# Tuning a minibinder against a MarR family regulator

The starting design is a 90-residue minibinder that lays its second and third helices against a largely helical surface of a DNA-binding MarR family transcriptional regulator from Tissierellia. All structures and outcomes here are model predictions, not experimental results.

Target: MDKLIEIIERDLRMSDFIIRKKGRTILKDYDISPAQFRTLQVIINHNDEMNLSELSEKMDMACSTVTETLKRMEKLELVKREKDEKDARFIKISALPKGHDIINSVIQIRREYLQEVLGALTREEHESLAKNLEKLVSELQKTKSEFM

Starting binder: HKYPKEVLDLLFEFLGKMDELRAILNPNQREVFRHAKAEFMDDAEFYLTSDWSVAVKLKELRDDYQDFLDDMENFSEDDPEVVALINELR

The predicted pose of the binder on its target:
Amino acid sequence: MDKLIEIIERDLRMSDFIIRKKGRTILKDYDISPAQFRTLQVIINHNDEMNLSELSEKMDMACSTVTETLKRMEKLELVKREKDEKDARFIKISALPKGHDIINSVIQIRREYLQEVLGALTREEHESLAKNLEKLVSELQKTKSEFM
Amino acid sequence: HKYPKEVLDLLFEFLGKMDELRAILNPNQREVFRHAKAEFMDDAEFYLTSDWSVAVKLKELRDDYQDFLDDMENFSEDDPEVVALINELR
Repeated sequence: MDKLIEIIERDLRMSDFIIRKKGRTILKDYDISPAQFRTLQVIINHNDEMNLSELSEKMDMACSTVTETLKRMEKLELVKREKDEKDARFIKISALPKGHDIINSVIQIRREYLQEVLGALTREEHESLAKNLEKLVSELQKTKSEFM
Repeated sequence: HKYPKEVLDLLFEFLGKMDELRAILNPNQREVFRHAKAEFMDDAEFYLTSDWSVAVKLKELRDDYQDFLDDMENFSEDDPEVVALINELR
């Protein structure tokens, strides 16, 4: 096995873990659980208005379980549920401003952390890292169908 | 045998406590349990395969266990039997 491949795999795995753990620490300041944060991300990243059955499928949970999660998030003013105008049997789900603010704040704090960590690197090293990571992501996305 | 005994002992202790909690959960709570436990196990796998010190692994495993209990308590806040057991298992 190529030793560079072993180093790359190890360092990607370690980097991902450290960054994710930092993100969890940030969440504690916002009185939001990791499960609620994931739910909020799914809602916000959905291109169209999300309904309960779509969220249930994406979360791999029964609609009743997702509904209980959403009730808590509504109480925290992160999301709202409302009946669909065209078909009252469907419940529409959307993120409220507080929910958007939390997602954006967590992303911003994560980027500030990364900027601090990378502060020891030169500009050329930043550019090389960004270019090589972009290339890696592009190549990984070509295999995304196996991923799904 | 290949993993630090202290870390494995703590992991199995937490898994046992999680089993005690699961036994009293309703179906919706069990779905949340499954997802929260899967996250805990993903992190545990990382600790077991990493070259971090034993002390760091134990600390992170304990922190993740508390996060698991916090997630279960958050979802189950209206169920006093579940909340009482969570407090006992902390």

At one end of the interface, binder Asn28 and Glu31 hydrogen-bond to the target around Thr65. At the other, binder Phe46, Tyr47 and Trp52 gather on target Phe17, beside acidic binder residues that pair with target Arg20, Lys21 and Arg24. Every mutation is in the binder, and each variant is compared with the baseline, the best design so far. Only improvements are carried forward.

## 1. Glu31 to Val and Phe46 to Gln

Glu31 hydrogen-bonds to target Thr65 and the Ala62 backbone, while Phe46 rests against target Arg13, Met14 and Phe17. In this variant, predicted binding is weaker than in the baseline. Valine makes neither hydrogen bond, and glutamine bonds to Arg13 but leaves Met14. Either loss could be responsible.

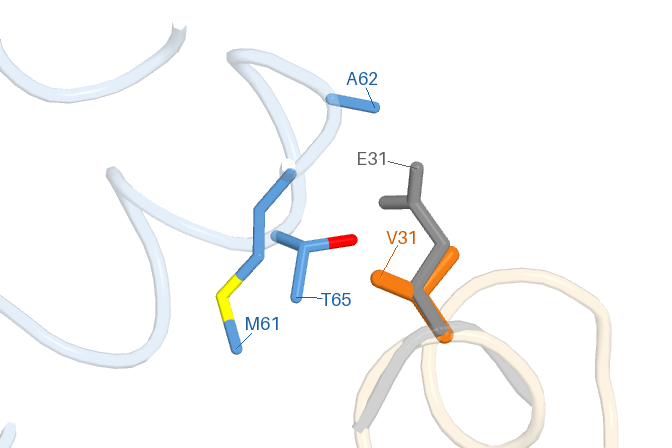
Glu31 to Val, with the old side chain gray, the new one orange, and target Met61, Ala62 and Thr65 blue. These views use one predicted model apiece and draw its polar contacts as dashes; the text follows the consensus of the predictions, so the two can differ.

## 2. Trp52 to Ile and Glu77 to Val

Both sit in loops, Trp52 covering target Met14 and Phe17, and Glu77 pairing with target Arg72. Together the mutations appear inconsequential for predicted binding. Isoleucine only grazes Met14 and valine leans on Arg72, suggesting that neither original side chain is essential.

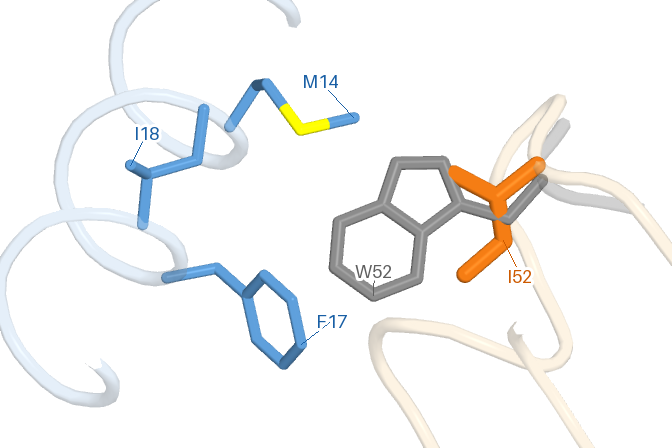
Trp52 to Ile, with target Met14, Phe17 and Ile18.

## 3. Arg34 to His and Phe75 to His

Arg34 forms a salt bridge with target Asp60, and Phe75 lies against target Thr65 and Glu68. The computed effect on binding is unfavorable. His34 finds no lasting partner, and His75 merely brushes target Ser33, Ala35 and Thr69. The cost may come from the lost charge pair, the lost packing or both.

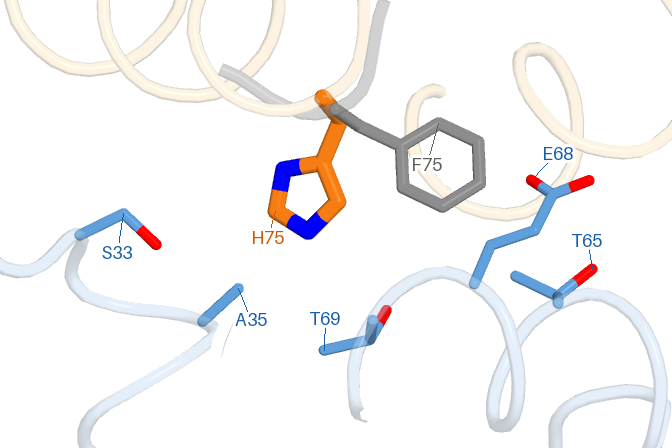
Phe75 to His, with target Ser33, Ala35, Thr65, Glu68 and Thr69.

## 4. Glu31 to Thr and Phe75 to Tyr

Glu31 and Phe75 converge on target Thr65 from different helices. This variant is predicted to perform far worse than the baseline. It cannot be placed reliably on the target, so there are no contacts to interpret.

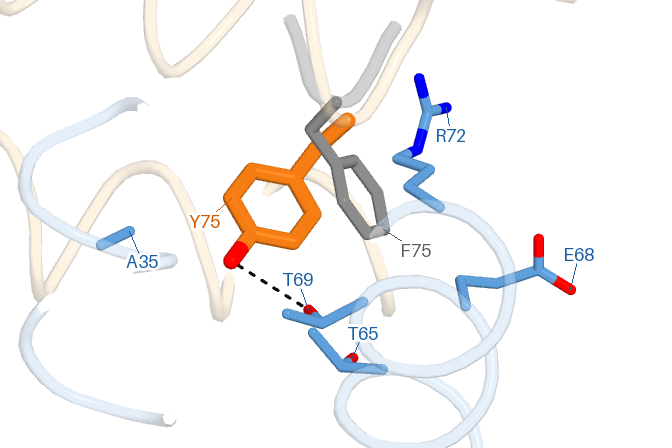
Phe75 to Tyr, with target Ala35, Thr65, Glu68, Thr69 and Arg72.

## 5. Asp64 to Ser

Asp64, on the third helix, forms a salt bridge with target Lys21. With serine, modelled binding is far stronger, and this becomes the baseline.

Serine hydrogen-bonds to the same lysine, and the surroundings rearrange. Binder Glu39 gains salt bridges to target Arg20 and Arg24, and binder Glu60 settles against target Phe17, while binder Asp43, Tyr47 and Asp67 give up polar links to target Arg24, Lys21 and Lys28, respectively. Removing a charge from a crowded acidic face may let the remaining groups pair more comfortably.

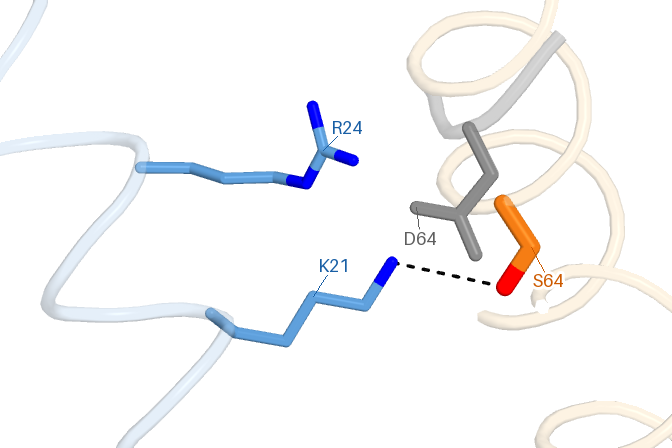
Asp64 to Ser, with target Lys21 and Arg24.

## 6. Glu31 to Ile and Asp67 to Trp

Glu31 still bonds to target Ala62 and Thr65, and Asp67 now pairs with target Lys21 and Arg24. The mutations appear severely detrimental to predicted binding. No dependable binding geometry emerges. Both put hydrophobic groups where carboxylates had polar partners, so either could contribute.

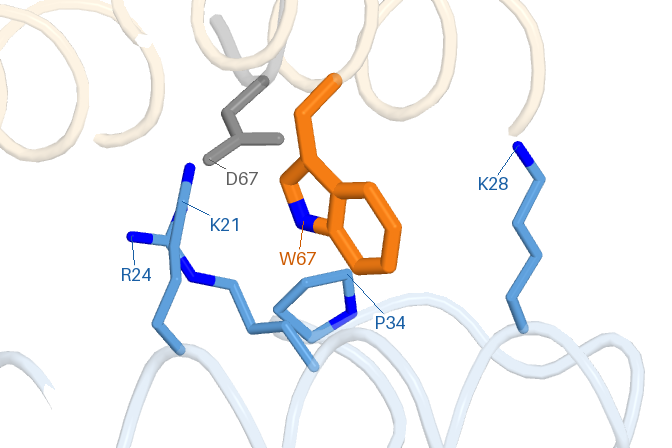
Asp67 to Trp, with target Lys21, Arg24, Lys28 and Pro34.

## 7. Phe46 to Tyr

Phe46, on the second helix, nestles among target Arg13, Met14 and Phe17. The prediction for adding a hydroxyl is unfavorable. Tyrosine loses Met14, and binder Glu39 releases target Arg20. The polar tip probably shifts the ring off its nonpolar seat.

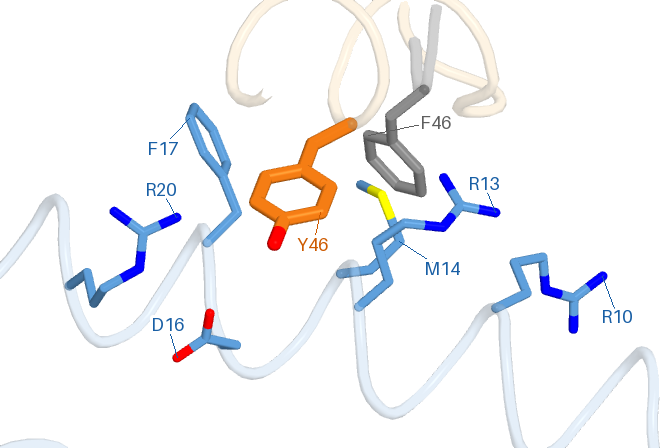
Phe46 to Tyr, with target residues including Arg13, Met14 and Phe17.

## 8. Asp42 to His and Tyr47 to Leu

On the second helix, Asp42 scarcely reaches target Arg13, and Tyr47 lies on target Phe17. This variant is predicted to outperform the baseline, so both mutations join binder Ser64 in the new one.

His42 hydrogen-bonds to target Asp16 and rests against target Arg20, while Leu47 keeps the Phe17 contact. Binder Thr49, Trp52 and Asp63 also pick up target Arg13, Ile18 and Lys21, respectively. Histidine may relieve repulsion near Asp16, and leucine may allow a closer fit, but their contributions cannot be separated.

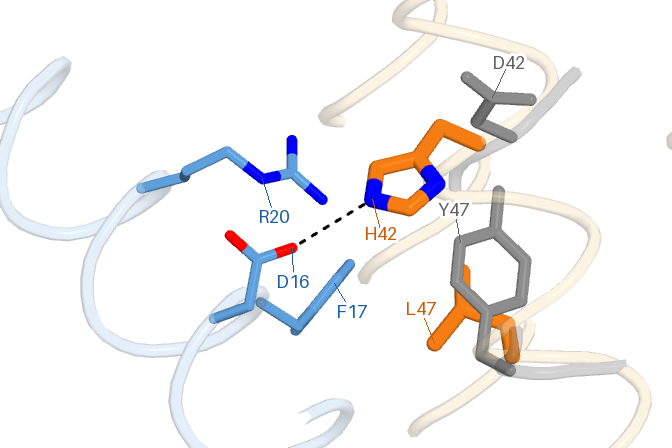
Asp42 to His and Tyr47 to Leu, with target Asp16, Phe17 and Arg20.

## 9. Phe46 to Asp

Phe46 retains its seat on target Arg13, Met14 and Phe17. With aspartate, computed binding is weaker than in the baseline. The carboxylate pairs with target Arg20 but sits near target Asp16, which loses its bond to binder His42. Repulsion and lost packing probably outweigh the new contacts, including binder Asp51 with target Arg10.

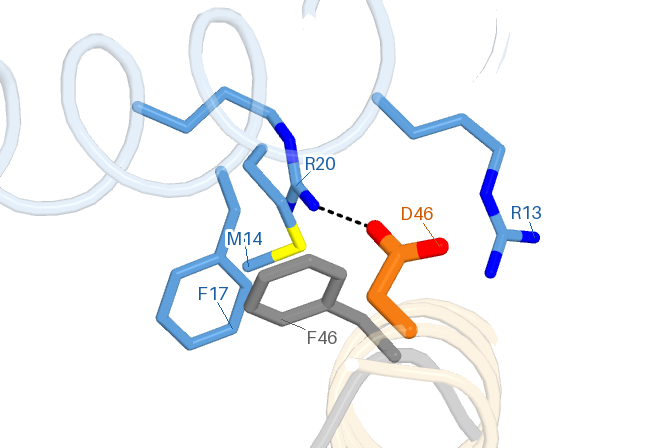
Phe46 to Asp, with target Arg13, Met14, Phe17 and Arg20.

## 10. His35 to Lys

His35 lies along target loop residues Asp60 and Met61, hydrogen-bonding to the Asp60 backbone. Lysine appears to make little difference to predicted binding. It keeps these contacts, adding a salt bridge to Asp60 and a bond to the target's Met59 backbone. Ordering a flexible side chain may offset the gain.

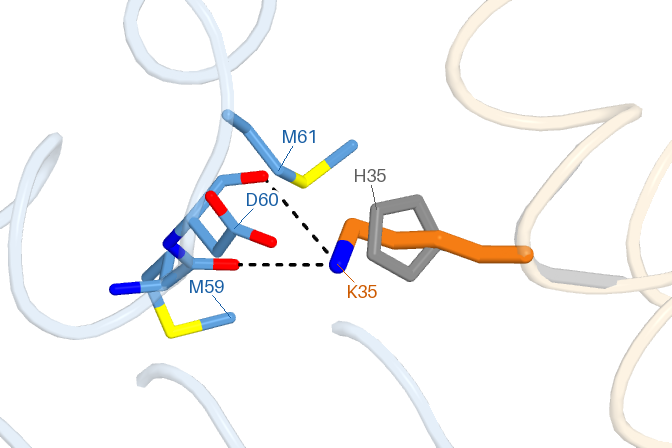
His35 to Lys, with target Met59, Asp60 and Met61.

## 11. His35 to Glu

Here an acid replaces the histidine that bonds to the target's Asp60 backbone. The computed effect on binding is neutral. Glutamate loses that bond and brings like charge near Asp60, yet stays against target Met61. The polar contact seems to contribute little overall.

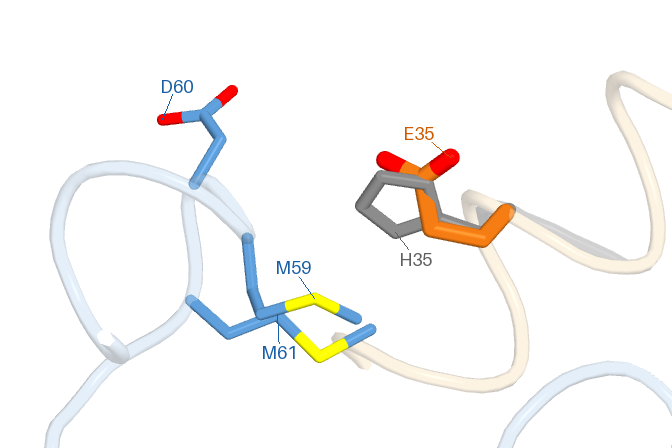
His35 to Glu, with target Met59, Asp60 and Met61.

## 12. His35 to Arg and Leu47 to Ala

His35 contacts target Asp60 and Met61, and Leu47 covers target Phe17. This variant is expected to perform worse than the baseline. Arginine makes the same contacts as lysine did, whereas alanine falls short of the target, and binder His42, Thr49 and Trp52 lose contacts too. Shortening Leu47 is the likelier cause, though it is not tested alone.

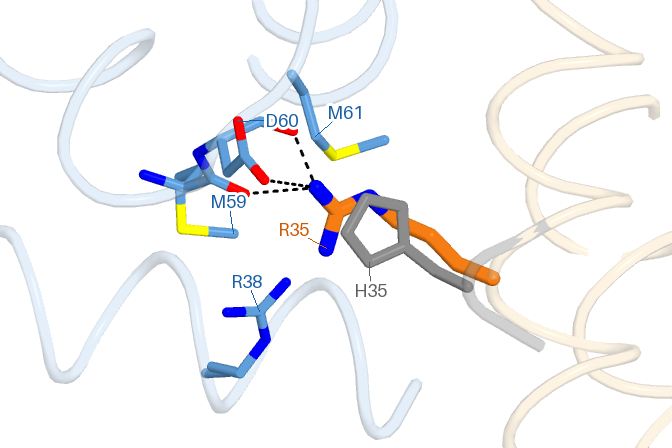
His35 to Arg, with target Arg38, Met59, Asp60 and Met61.

## 13. Glu77 to Gln

Glu77 reaches from its loop to pair with target Arg72. With glutamine, predicted binding is about as strong as in the baseline. The amide still lies against Arg72, and the lost salt bridge is probably worth little at the rim, where water competes.

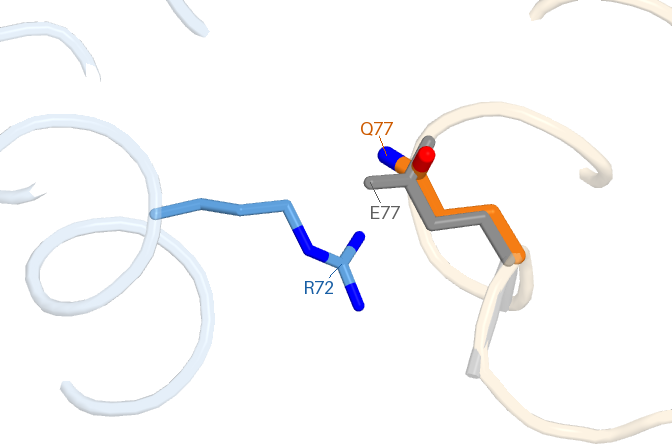
Glu77 to Gln, with target Arg72.

## 14. Phe75 to Tyr

Phe75 sits on target Thr65 and Glu68, its backbone bonding to target Arg72. The mutation appears inconsequential for modelled binding. Tyrosine preserves these contacts, although binder Asn28 loses its bond to Glu68. This tolerance points toward Glu31 to Thr as the main liability in variant 4.

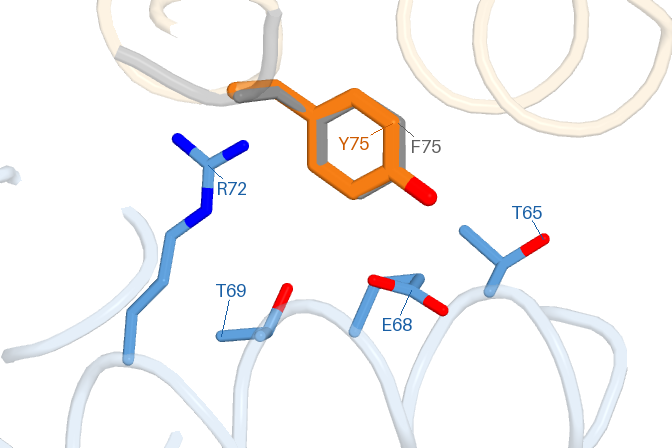
Phe75 to Tyr, with target Thr65, Glu68, Thr69 and Arg72.

## 15. Asp43 to Asn and Ser64 to Glu

Asp43 touches target Phe17 and pairs with target Arg20 and Lys21, and binder Ser64 bonds to that lysine. The predicted effect on binding is unfavorable. Asn43 keeps Phe17 and hydrogen-bonds to Arg20, Glu64 pairs with Lys21, and binder His42 loses its bond to target Asp16. Negative charge may be better placed at 43 than at 64, though either mutation could explain the decline.

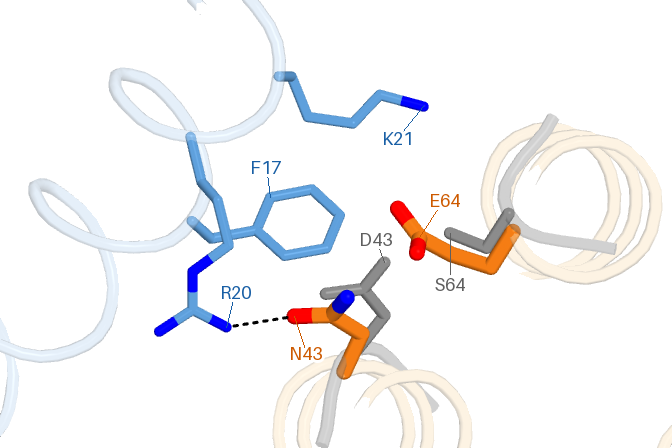
Asp43 to Asn and Ser64 to Glu, with target Phe17, Arg20 and Lys21.

## 16. Glu31 to Leu

Glu31 tucks against target Met61 and hydrogen-bonds to the target's Ala62 backbone and Thr65. The variant is predicted to fare far worse than the baseline. Leucine only skims Ala62 and Thr65, while binder Asn28 and His35 lose bonds to target Glu68 and Asp60, respectively. The carboxylate probably anchors this region, consistent with the declines in variants carrying valine, threonine or isoleucine here.

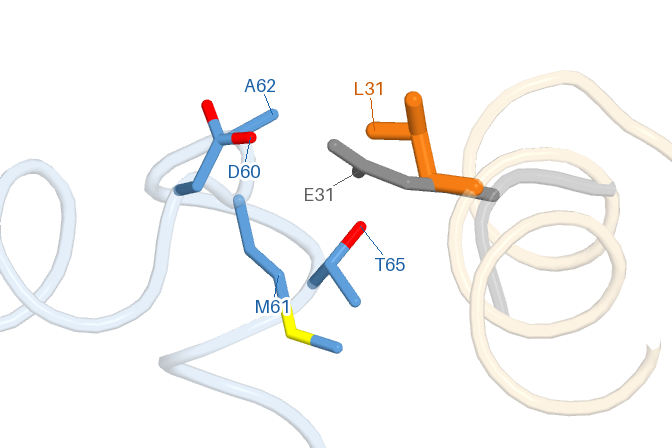
Glu31 to Leu, with target Asp60, Met61, Ala62 and Thr65.

## 17. Asn28 to Leu and Asp43 to Gln

Asn28 hydrogen-bonds to target Ser64, Thr65 and Glu68, and Asp43 pairs with target Arg20 and Lys21. In this variant, computed binding is far weaker than in the baseline. Leucine and glutamine retain only packing, on target Ser64 and Phe17 respectively, and binder Glu39 releases target Arg24. Stripping polar contacts from both ends of the interface probably explains the drop, in unknown proportions.

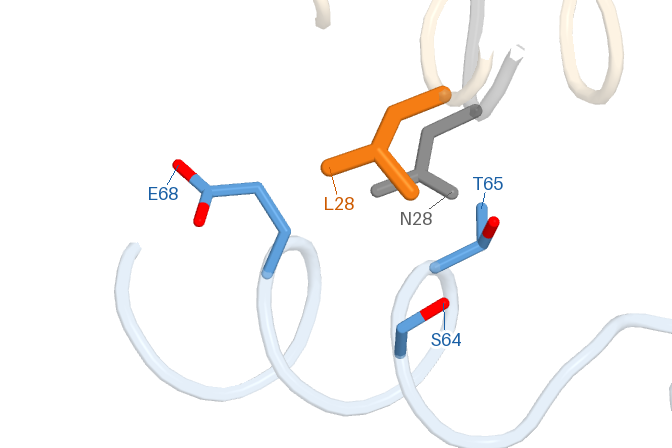
Asn28 to Leu, with target Ser64, Thr65 and Glu68.

## What this target wants from a binder

The best design is variant 8, carrying Asp42 to His, Tyr47 to Leu and Asp64 to Ser. It is predicted to bind far better than the start, with a confidently modelled interface.

Final binder: HKYPKEVLDLLFEFLGKMDELRAILNPNQREVFRHAKAEFMHDAEFLLTSDWSVAVKLKELRDSYQDFLDDMENFSEDDPEVVALINELR

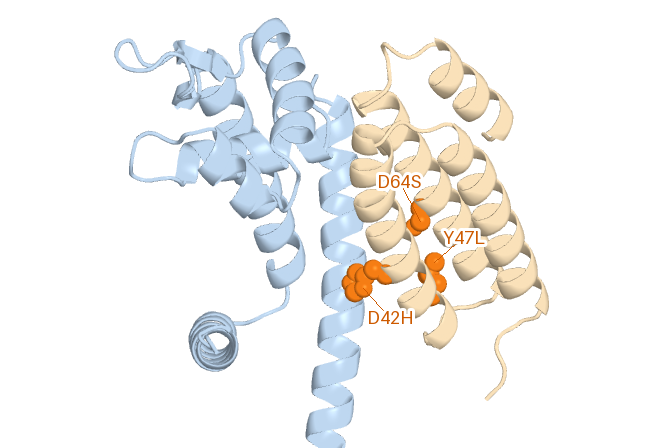
The final complex, with the target pale blue, the binder pale orange and side chains that differ from the start as orange spheres.

Around target Ala62 and Thr65, the predictions favor hydrogen-bonding side chains: binder Glu31 most clearly, and probably Asn28. On the target's Met14 and Phe17 patch, they favor nonpolar packing by binder Phe46, supported by Leu47 together with His42, which reaches target Asp16. Opposite target Arg20, Lys21 and Arg24, they favor selectively placed charge, with a small neutral serine at binder position 64 and probably acids at 43 and 67.

Binder positions 35 and 77 tolerate changes of charge, and 75 accepts phenylalanine or tyrosine. The predictions argue against hydrophobic replacements for Glu31, polar groups at 46, an acid at 64 and, less certainly, trimming Leu47 to alanine.